The binder in this series covers a mostly helical surface on a MafI family immunity protein from Cyanobacteriota (the sequence shown may be one domain of it). The surface is rich in aspartate and glutamate, with phenylalanine, leucine, isoleucine and methionine side chains set among the negative charges.

Target sequence: MSGAKQMFDYKVIESKLHQVINIVKPQLSETQIEFIVSDIHAGEWNLALETLCDILIEEEISIDLKSYELLQEVGNILNMERQTWEMLKVQVTPLYR

The starting design, an 83-residue helical minibinder: QSERYLRWKREELERARALLSRFYPPEVLDRVADGAEDLREGEEILARNPPELLEGERAEVRKAARRYFRLAHRFRRRAERAR

Computed backbone of the complex, before any changes:
Amino acid sequence: MSGAKQMFDYKVIESKLHQVINIVKPQLSETQIEFIVSDIHAGEWNLALETLCDILIEEEISIDLKSYELLQEVGNILNMERQTWEMLKVQVTPLYR
Amino acid sequence: QSERYLRWKREELERARALLSRFYPPEVLDRVADGAEDLREGEEILARNPPELLEGERAEVRKAARRYFRLAHRFRRRAERAR
């Protein structure tokens, strides 16, 4: 049970990261996407989340609530420092009209 | 952009570089930071200079190298836009 859960958690993490990437992809450069995807391909899940959050924060890219929640879920699953994603909360746009 | 966030990330860059300095000459690290335009190029520069690593160091060095390259590249691009 425990070992199987660990393997499934990585598939869930990868799926959530790709969902966010697909949503924000039009606002990212090819190089920025390459940085994130390379971490995912290398199995570096923590670095992938850090890289994605860093880019969104530094480029001041607004995100929807779903994307923020997905990033938070990944960070919680990976037991990462909350500050990794929480600054993005000020960049979440309300549900759009 | 929060100045506190940027300071935190600069500190992470410095920590990654400090860890890597135990294994790579500063010239190599500078070449990665200043010269590489994509991750593959940065990884190739480091791969050309392989260090002797203990078992417990391999994952940490790989993580630090990826973090160092990305943060260094990002801060360099940011500085170019700000001038």

All structures and binding outcomes here come from a structure prediction model, and none has been measured. Each variant adds script-chosen mutations to the running best binder and is compared with it.

## Variant 1: positions 66 and 67

Changing R to K at position 66 and R to N at position 67 is predicted to be damaging. Both sit in the binder's fourth helix. The model cannot place either this variant or the starting design on the target with confidence, so contacts cannot explain the result. The start remains the running best.

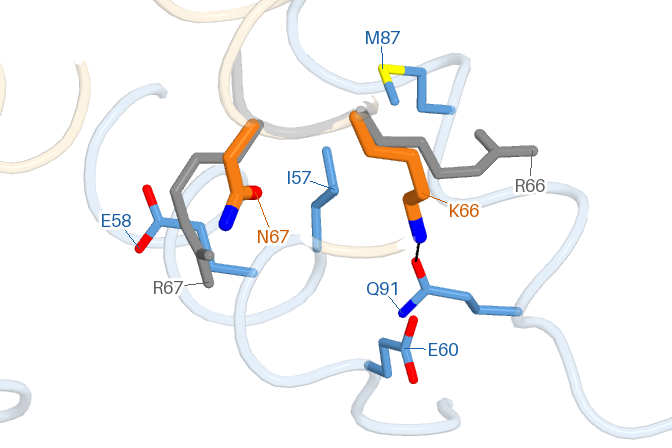
R to K at 66 and R to N at 67, with the old binder overlaid on the new pose: old side chains are gray, new ones orange, and target I57, E58, E60, M87 and Q91 blue. Here and below, any dashes link polar atoms that lie close in one sampled model; the text follows the consensus of the predictions, so the two can differ.

## Variant 2: positions 62 and 66

With R to K at position 62 and R to I at position 66, the modelled interaction gets weaker, and the pair is dropped. The docking is still uncertain. Removing a positive charge from helix 4 may be unhelpful against so acidic a surface.

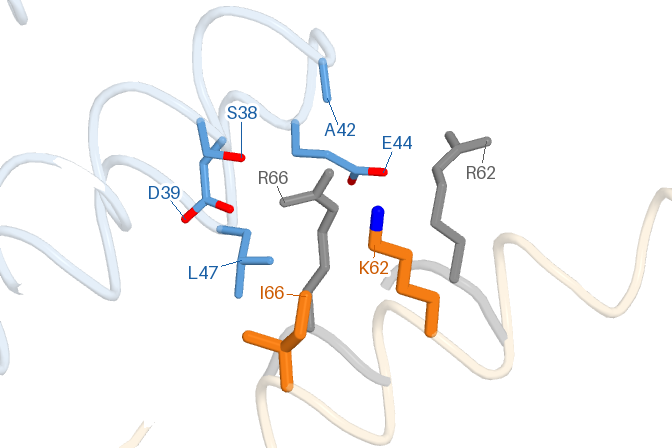
R to K at 62 and R to I at 66, with target S38, D39, A42, E44 and L47.

## Variant 3: positions 1 and 71

Q to R at position 1 and L to R at position 71 are together disfavored by the calculation and set aside. They add arginines at the binder's N-terminal tip and in helix 4, yet no reliable binding mode appears. Extra positive charge alone seems insufficient.

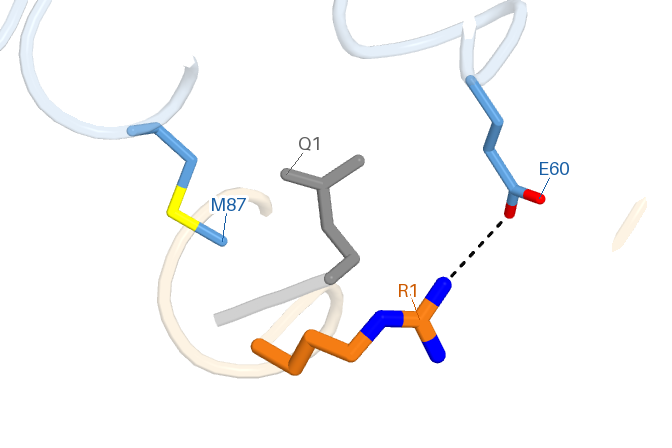
Q to R at 1, with the old binder overlaid on the new pose beside target E60 and M87.

## Variant 4: positions 62 and 66

A binder with R to N at position 62 and R to Y at position 66 is less likely to bind, by the model, so the start stays in place. Helix 4 trades arginines for neutral side chains, but without a trustworthy pose the loss cannot be traced to any contact.

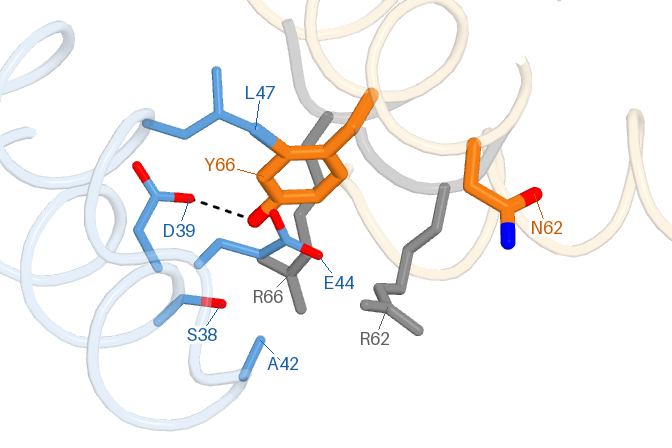
R to N at 62 and R to Y at 66, alongside target S38, D39, A42, E44 and L47.

## Variant 5: positions 5 and 63

Next come Y to M at position 5 and K to W at position 63, which the calculation disfavors. Helix 1 loses an aromatic ring, while helix 4 gains one at the cost of a charge. The binder's placement remains unresolved, leaving the cause open, and neither mutation is kept.

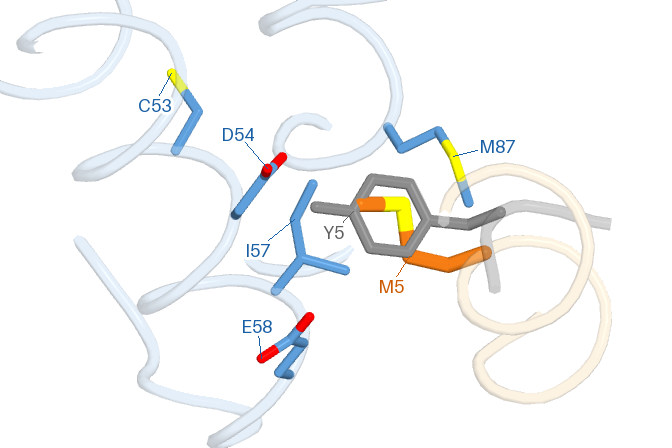
Y to M at 5, with target C53, D54, I57, E58 and M87.

## Variant 6: positions 67 and 71

R to V at position 67 and L to Y at position 71 weaken the modelled interaction. Again there are no dependable contacts to read, though valine is uncharged and generally suits a helix less well than arginine. The starting design is still the running best.

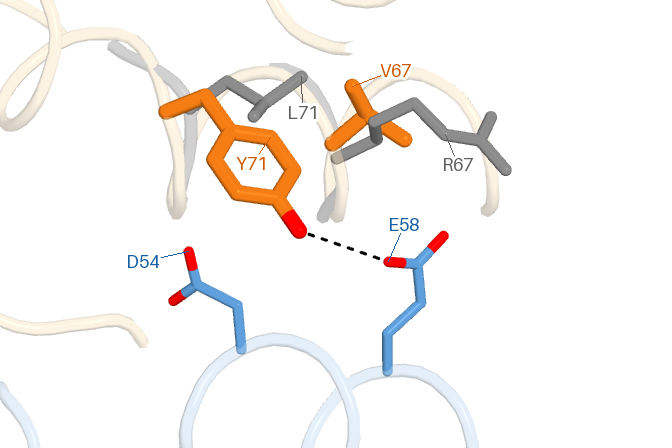
R to V at 67 and L to Y at 71, with the old binder overlaid on the new pose beside target D54 and E58.

## Variant 7: positions 63 and 70

K to R at position 63 together with R to F at position 70 is predicted to be highly advantageous. The model now docks the binder confidently. Binder F70 lies against target F35, T51, D54 and I55, while binder R63 rests on target E44 and L47 and forms a salt bridge with E44.

A plausible reading is that phenylalanine covers a partly nonpolar patch that suited arginine poorly, while R63 secures the same helix two turns away. Their separate contributions are unknown, and both pass into the new running best.

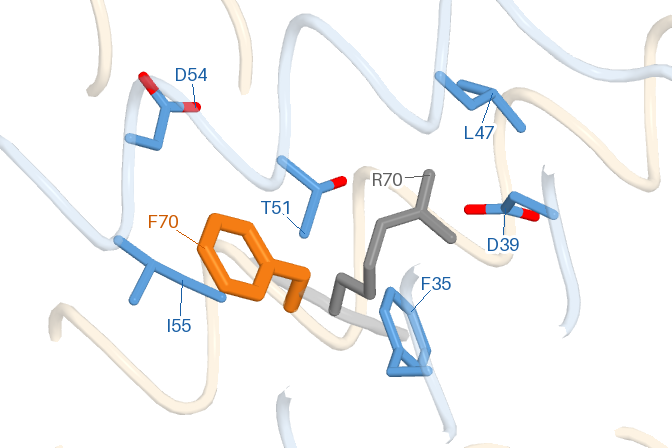
R to F at 70, among target F35, D39, L47, T51, D54 and I55.

## Variant 8: positions 8 and 78

After W to T at position 8 and R to Y at position 78, the modelled interaction gets much weaker. Binder W8, in helix 1, leans on target Q83, whereas the small threonine makes no lasting contact. Binder Y78 sits against target E58, which R78 only grazed, but this apparently cannot offset losing the large ring, the charge, or both. The variant is discarded.

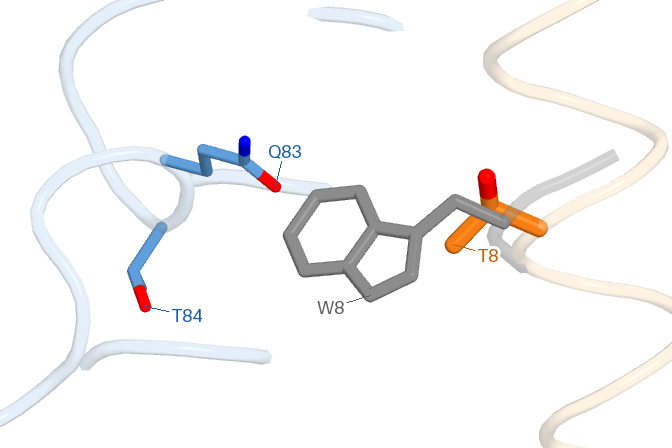
W to T at 8, with target Q83 and T84.

## Variant 9: positions 5 and 69

Y to T at position 5 and F to S at position 69 are strongly disfavored by the calculation. In the running best, which stands, binder Y5 hydrogen-bonds to target D54 and touches I57 and M87, while binder F69 meets target F35.

The variant docks differently. Its T5 ends up at target D39 and L47, hydrogen-bonding to D39, and its S69 has no steady partner. Shrinking both aromatics probably removes packing that held the earlier orientation.

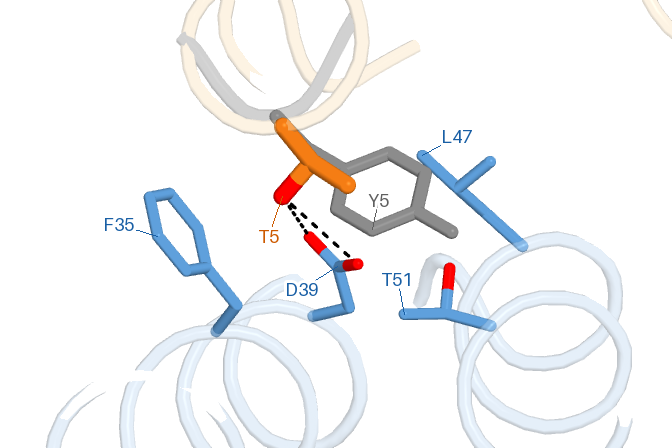
Y to T at 5, with the old binder overlaid on the new pose beside target F35, D39, L47 and T51.

## Variant 10: positions 8 and 66

Combining W to N at position 8 with R to F at position 66 leaves a design far less likely to bind, by the model, and it is not kept. Beforehand, binder W8 touches target Q83, and binder R66 hydrogen-bonds to the backbone of target F35, pairs with D39 and lies along F35 and L47. Afterwards the model has no reliable placement at all. Phenylalanine cannot reproduce arginine's polar bonds, though losing W8 may matter too.

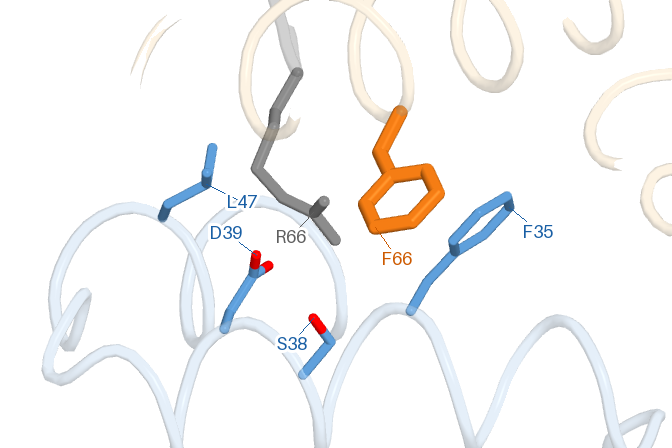
R to F at 66, with target F35, S38, D39 and L47.

## Variant 11: positions 1 and 74

Q to V at position 1 and R to M at position 74 are favored by the calculation. The binder's first residue exchanges a hydrogen bond to the backbone of target E58 for nonpolar contact with I57. In helix 4, M74 lies against target E58 as R74 did, without the salt bridge.

Binder R81 now bridges to E58 instead, and binder R78 settles against it, which may explain why the charge at 74 can be spared. Both mutations join the running best.

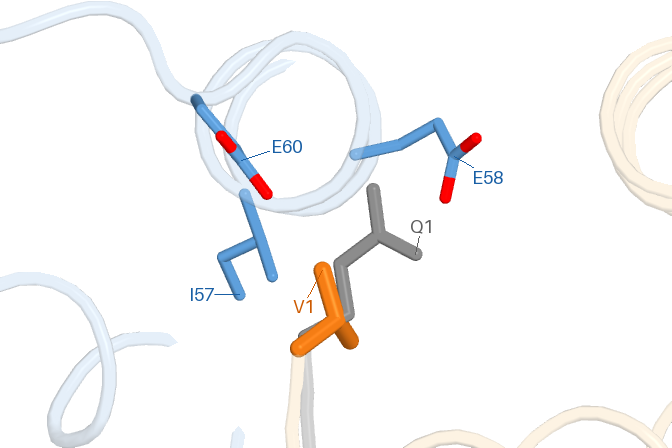
Q to V at 1, beside target I57, E58 and E60.

## Variant 12: positions 62 and 70

R to W at position 62 with F to Q at position 70 is predicted to be severely damaging, and neither is retained. Binder W62 touches target A42 and E44 but gives up the salt bridge to E44. Binder Q70 keeps only T51 from the target patch that F70 covered. Nearby, binder R66 gains a hydrogen bond to target S38, and binder R67 loses one to T51. Poorer coverage of the nonpolar patch is a likely contributor.

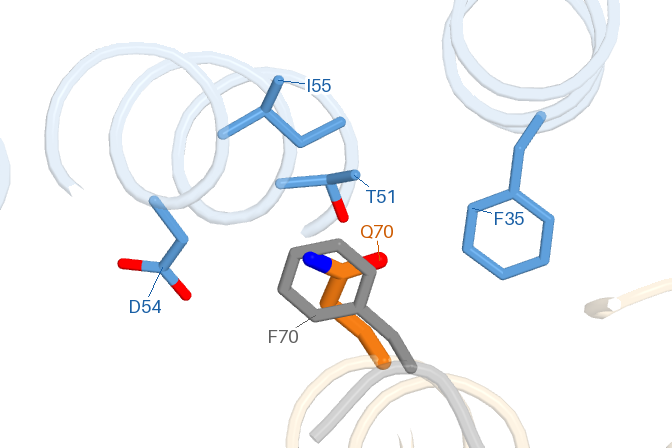
F to Q at 70, with target F35, T51, D54 and I55.

## Variant 13: positions 71 and 81

L to F at position 71 and R to H at position 81 make the modelled interaction far weaker. Binder F71 presses on target D54, which leucine only brushed, and binder H81 loses the salt bridge to target E58. Elsewhere, binder K9 and E12 lose their contacts with D54, and binder R63 switches from target E44 to E50. A bulky ring beside a carboxylate may be a poor trade for a charge pair. The running best is unchanged.

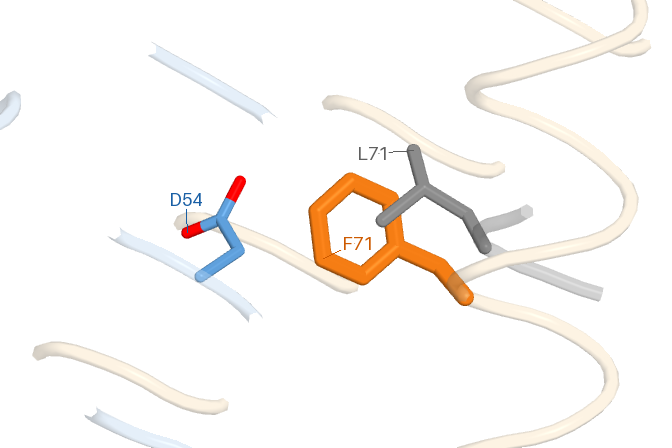
L to F at 71, next to target D54.

## Variant 14: positions 66 and 74

For R to K at position 66 and M to H at position 74, the prediction is heavily damaging. Binder K66 keeps the salt bridge to target D39 but hydrogen-bonds to S38 in place of the F35 backbone. Binder H74 adds a hydrogen bond to target E58, and binder L39 reaches target T31. These contacts do not readily explain so large a drop. Both mutations are left behind.

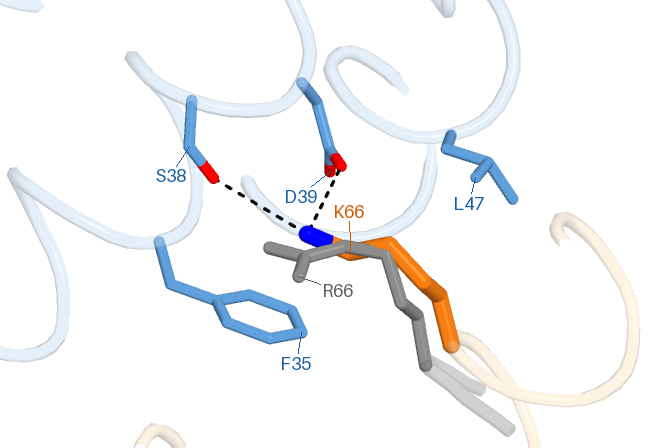
R to K at 66, alongside target F35, S38, D39 and L47.

## Variant 15: positions 12 and 66

With E to Y at position 12 and R to Y at position 66, the design is much less likely to bind, by the model. Binder E12 sits close to the like charges of target E50 and D54; tyrosine removes that presumed repulsion but finds no stable contact. Binder Y66 touches target F35 and L47 without arginine's salt bridge or backbone hydrogen bond.

Binder W8 also gains target T84, while binder F70 loses T51. Any relief at 12 seems outweighed, and the running best holds.

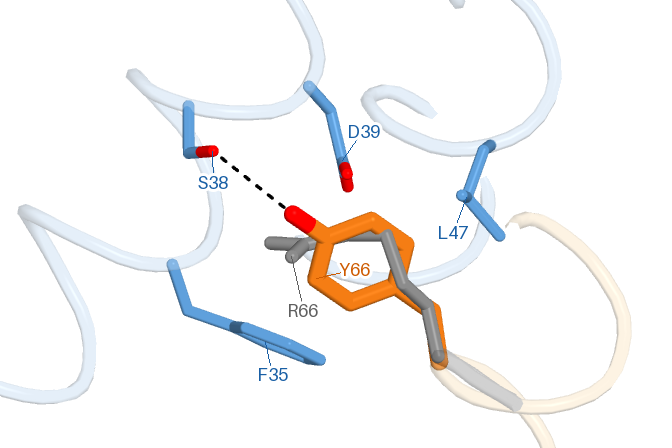
R to Y at 66, with target F35, S38, D39 and L47.

## Variant 16: positions 70 and 74

F to W at position 70 and M to N at position 74 are sharply disfavored by the calculation and go no further. Binder W70 still meets target F35, T51 and I55 but no longer D54, and binder N74 hardly reaches target E58.

Binder Y5 loses its hydrogen bond to D54, binder R66 leaves F35 and bonds to S38, and binder R67 gains contact with target E50. The larger ring may displace its neighbors, although the shorter side chain at 74 could also be responsible.

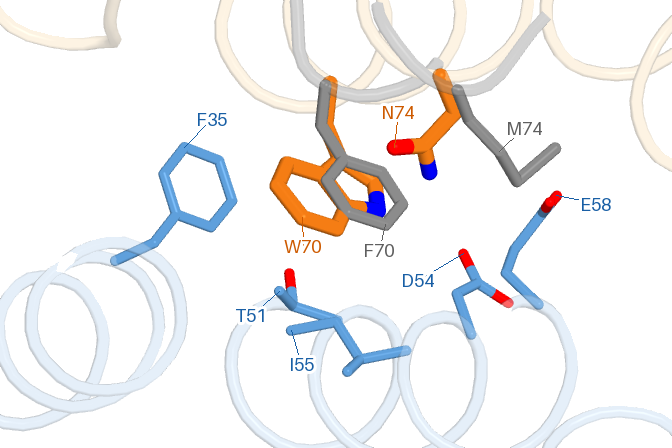
F to W at 70 and M to N at 74, among target F35, T51, D54, I55 and E58.

## Variant 17: positions 43 and 69

With E to Q at position 43 and F to V at position 69, the modelled interaction gets much stronger. Binder E43, in helix 3, and F69, in helix 4, both touch target F35 beforehand. V69 keeps that contact, while Q43 has no consistent partner on the target.

Removing a negative charge may help against an acidic target, and valine may ease crowding around F35, but the contacts alone do not account for the size of the gain. Both mutations are carried forward.

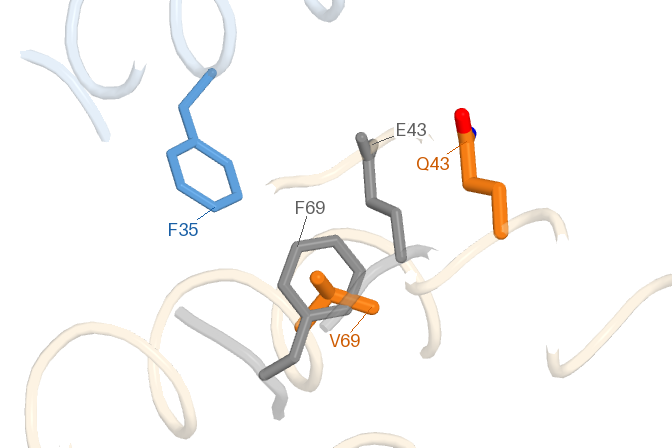
E to Q at 43 and F to V at 69, with target F35.

## The resulting design

Variant 17 is the best design overall and is predicted to be far more likely to bind than the start. It differs from the start by V1, Q43, R63, V69, F70 and M74.

Final sequence: VSERYLRWKREELERARALLSRFYPPEVLDRVADGAEDLREGQEILARNPPELLEGERAEVRRAARRYVFLAHMFRRRAERAR

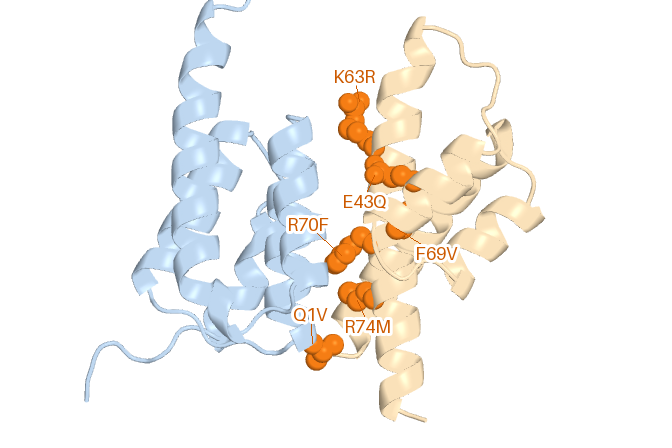
The whole final complex, with the target pale blue, the binder pale orange and the side chains that differ from the start as orange spheres.

## What this target wants from a binder

The predictions favor a nonpolar center flanked by positive charges, mostly on helix 4. Because every mutation came with a partner, preferences at single positions are inferences. At the center, phenylalanine at binder position 70 covers target F35, T51, D54 and I55. Binder L39, V69 and H73 also gather around F35, and a compact nonpolar residue appears sufficient at 69.

Arginines along that helix meet the target's acids: binder R63 pairs with target E44, R66 with D39, R67 with E50 and D54, R77 with E59, and R78 and R81 with E58. Position 74 can be methionine when its neighbors supply the charge.

The binder's N-terminal end and helix 1 extend the interface. V1 lies on target I57 and E58, Y5 hydrogen-bonds to target D54 while covering I57 and M87, W8 rests on target Q83, and K9 forms a salt bridge with D54.

The calculations argue against replacing binder R66, since every variant that does so fares worse, even with lysine. They also disfavor variants that shrink the aromatics at 5 and 8, put glutamine or tryptophan at 70, enlarge L71, or remove the arginines at 62, 67, 78 or 81. Positive charge appears most useful where it meets a particular target acid, around a well-fitted nonpolar center.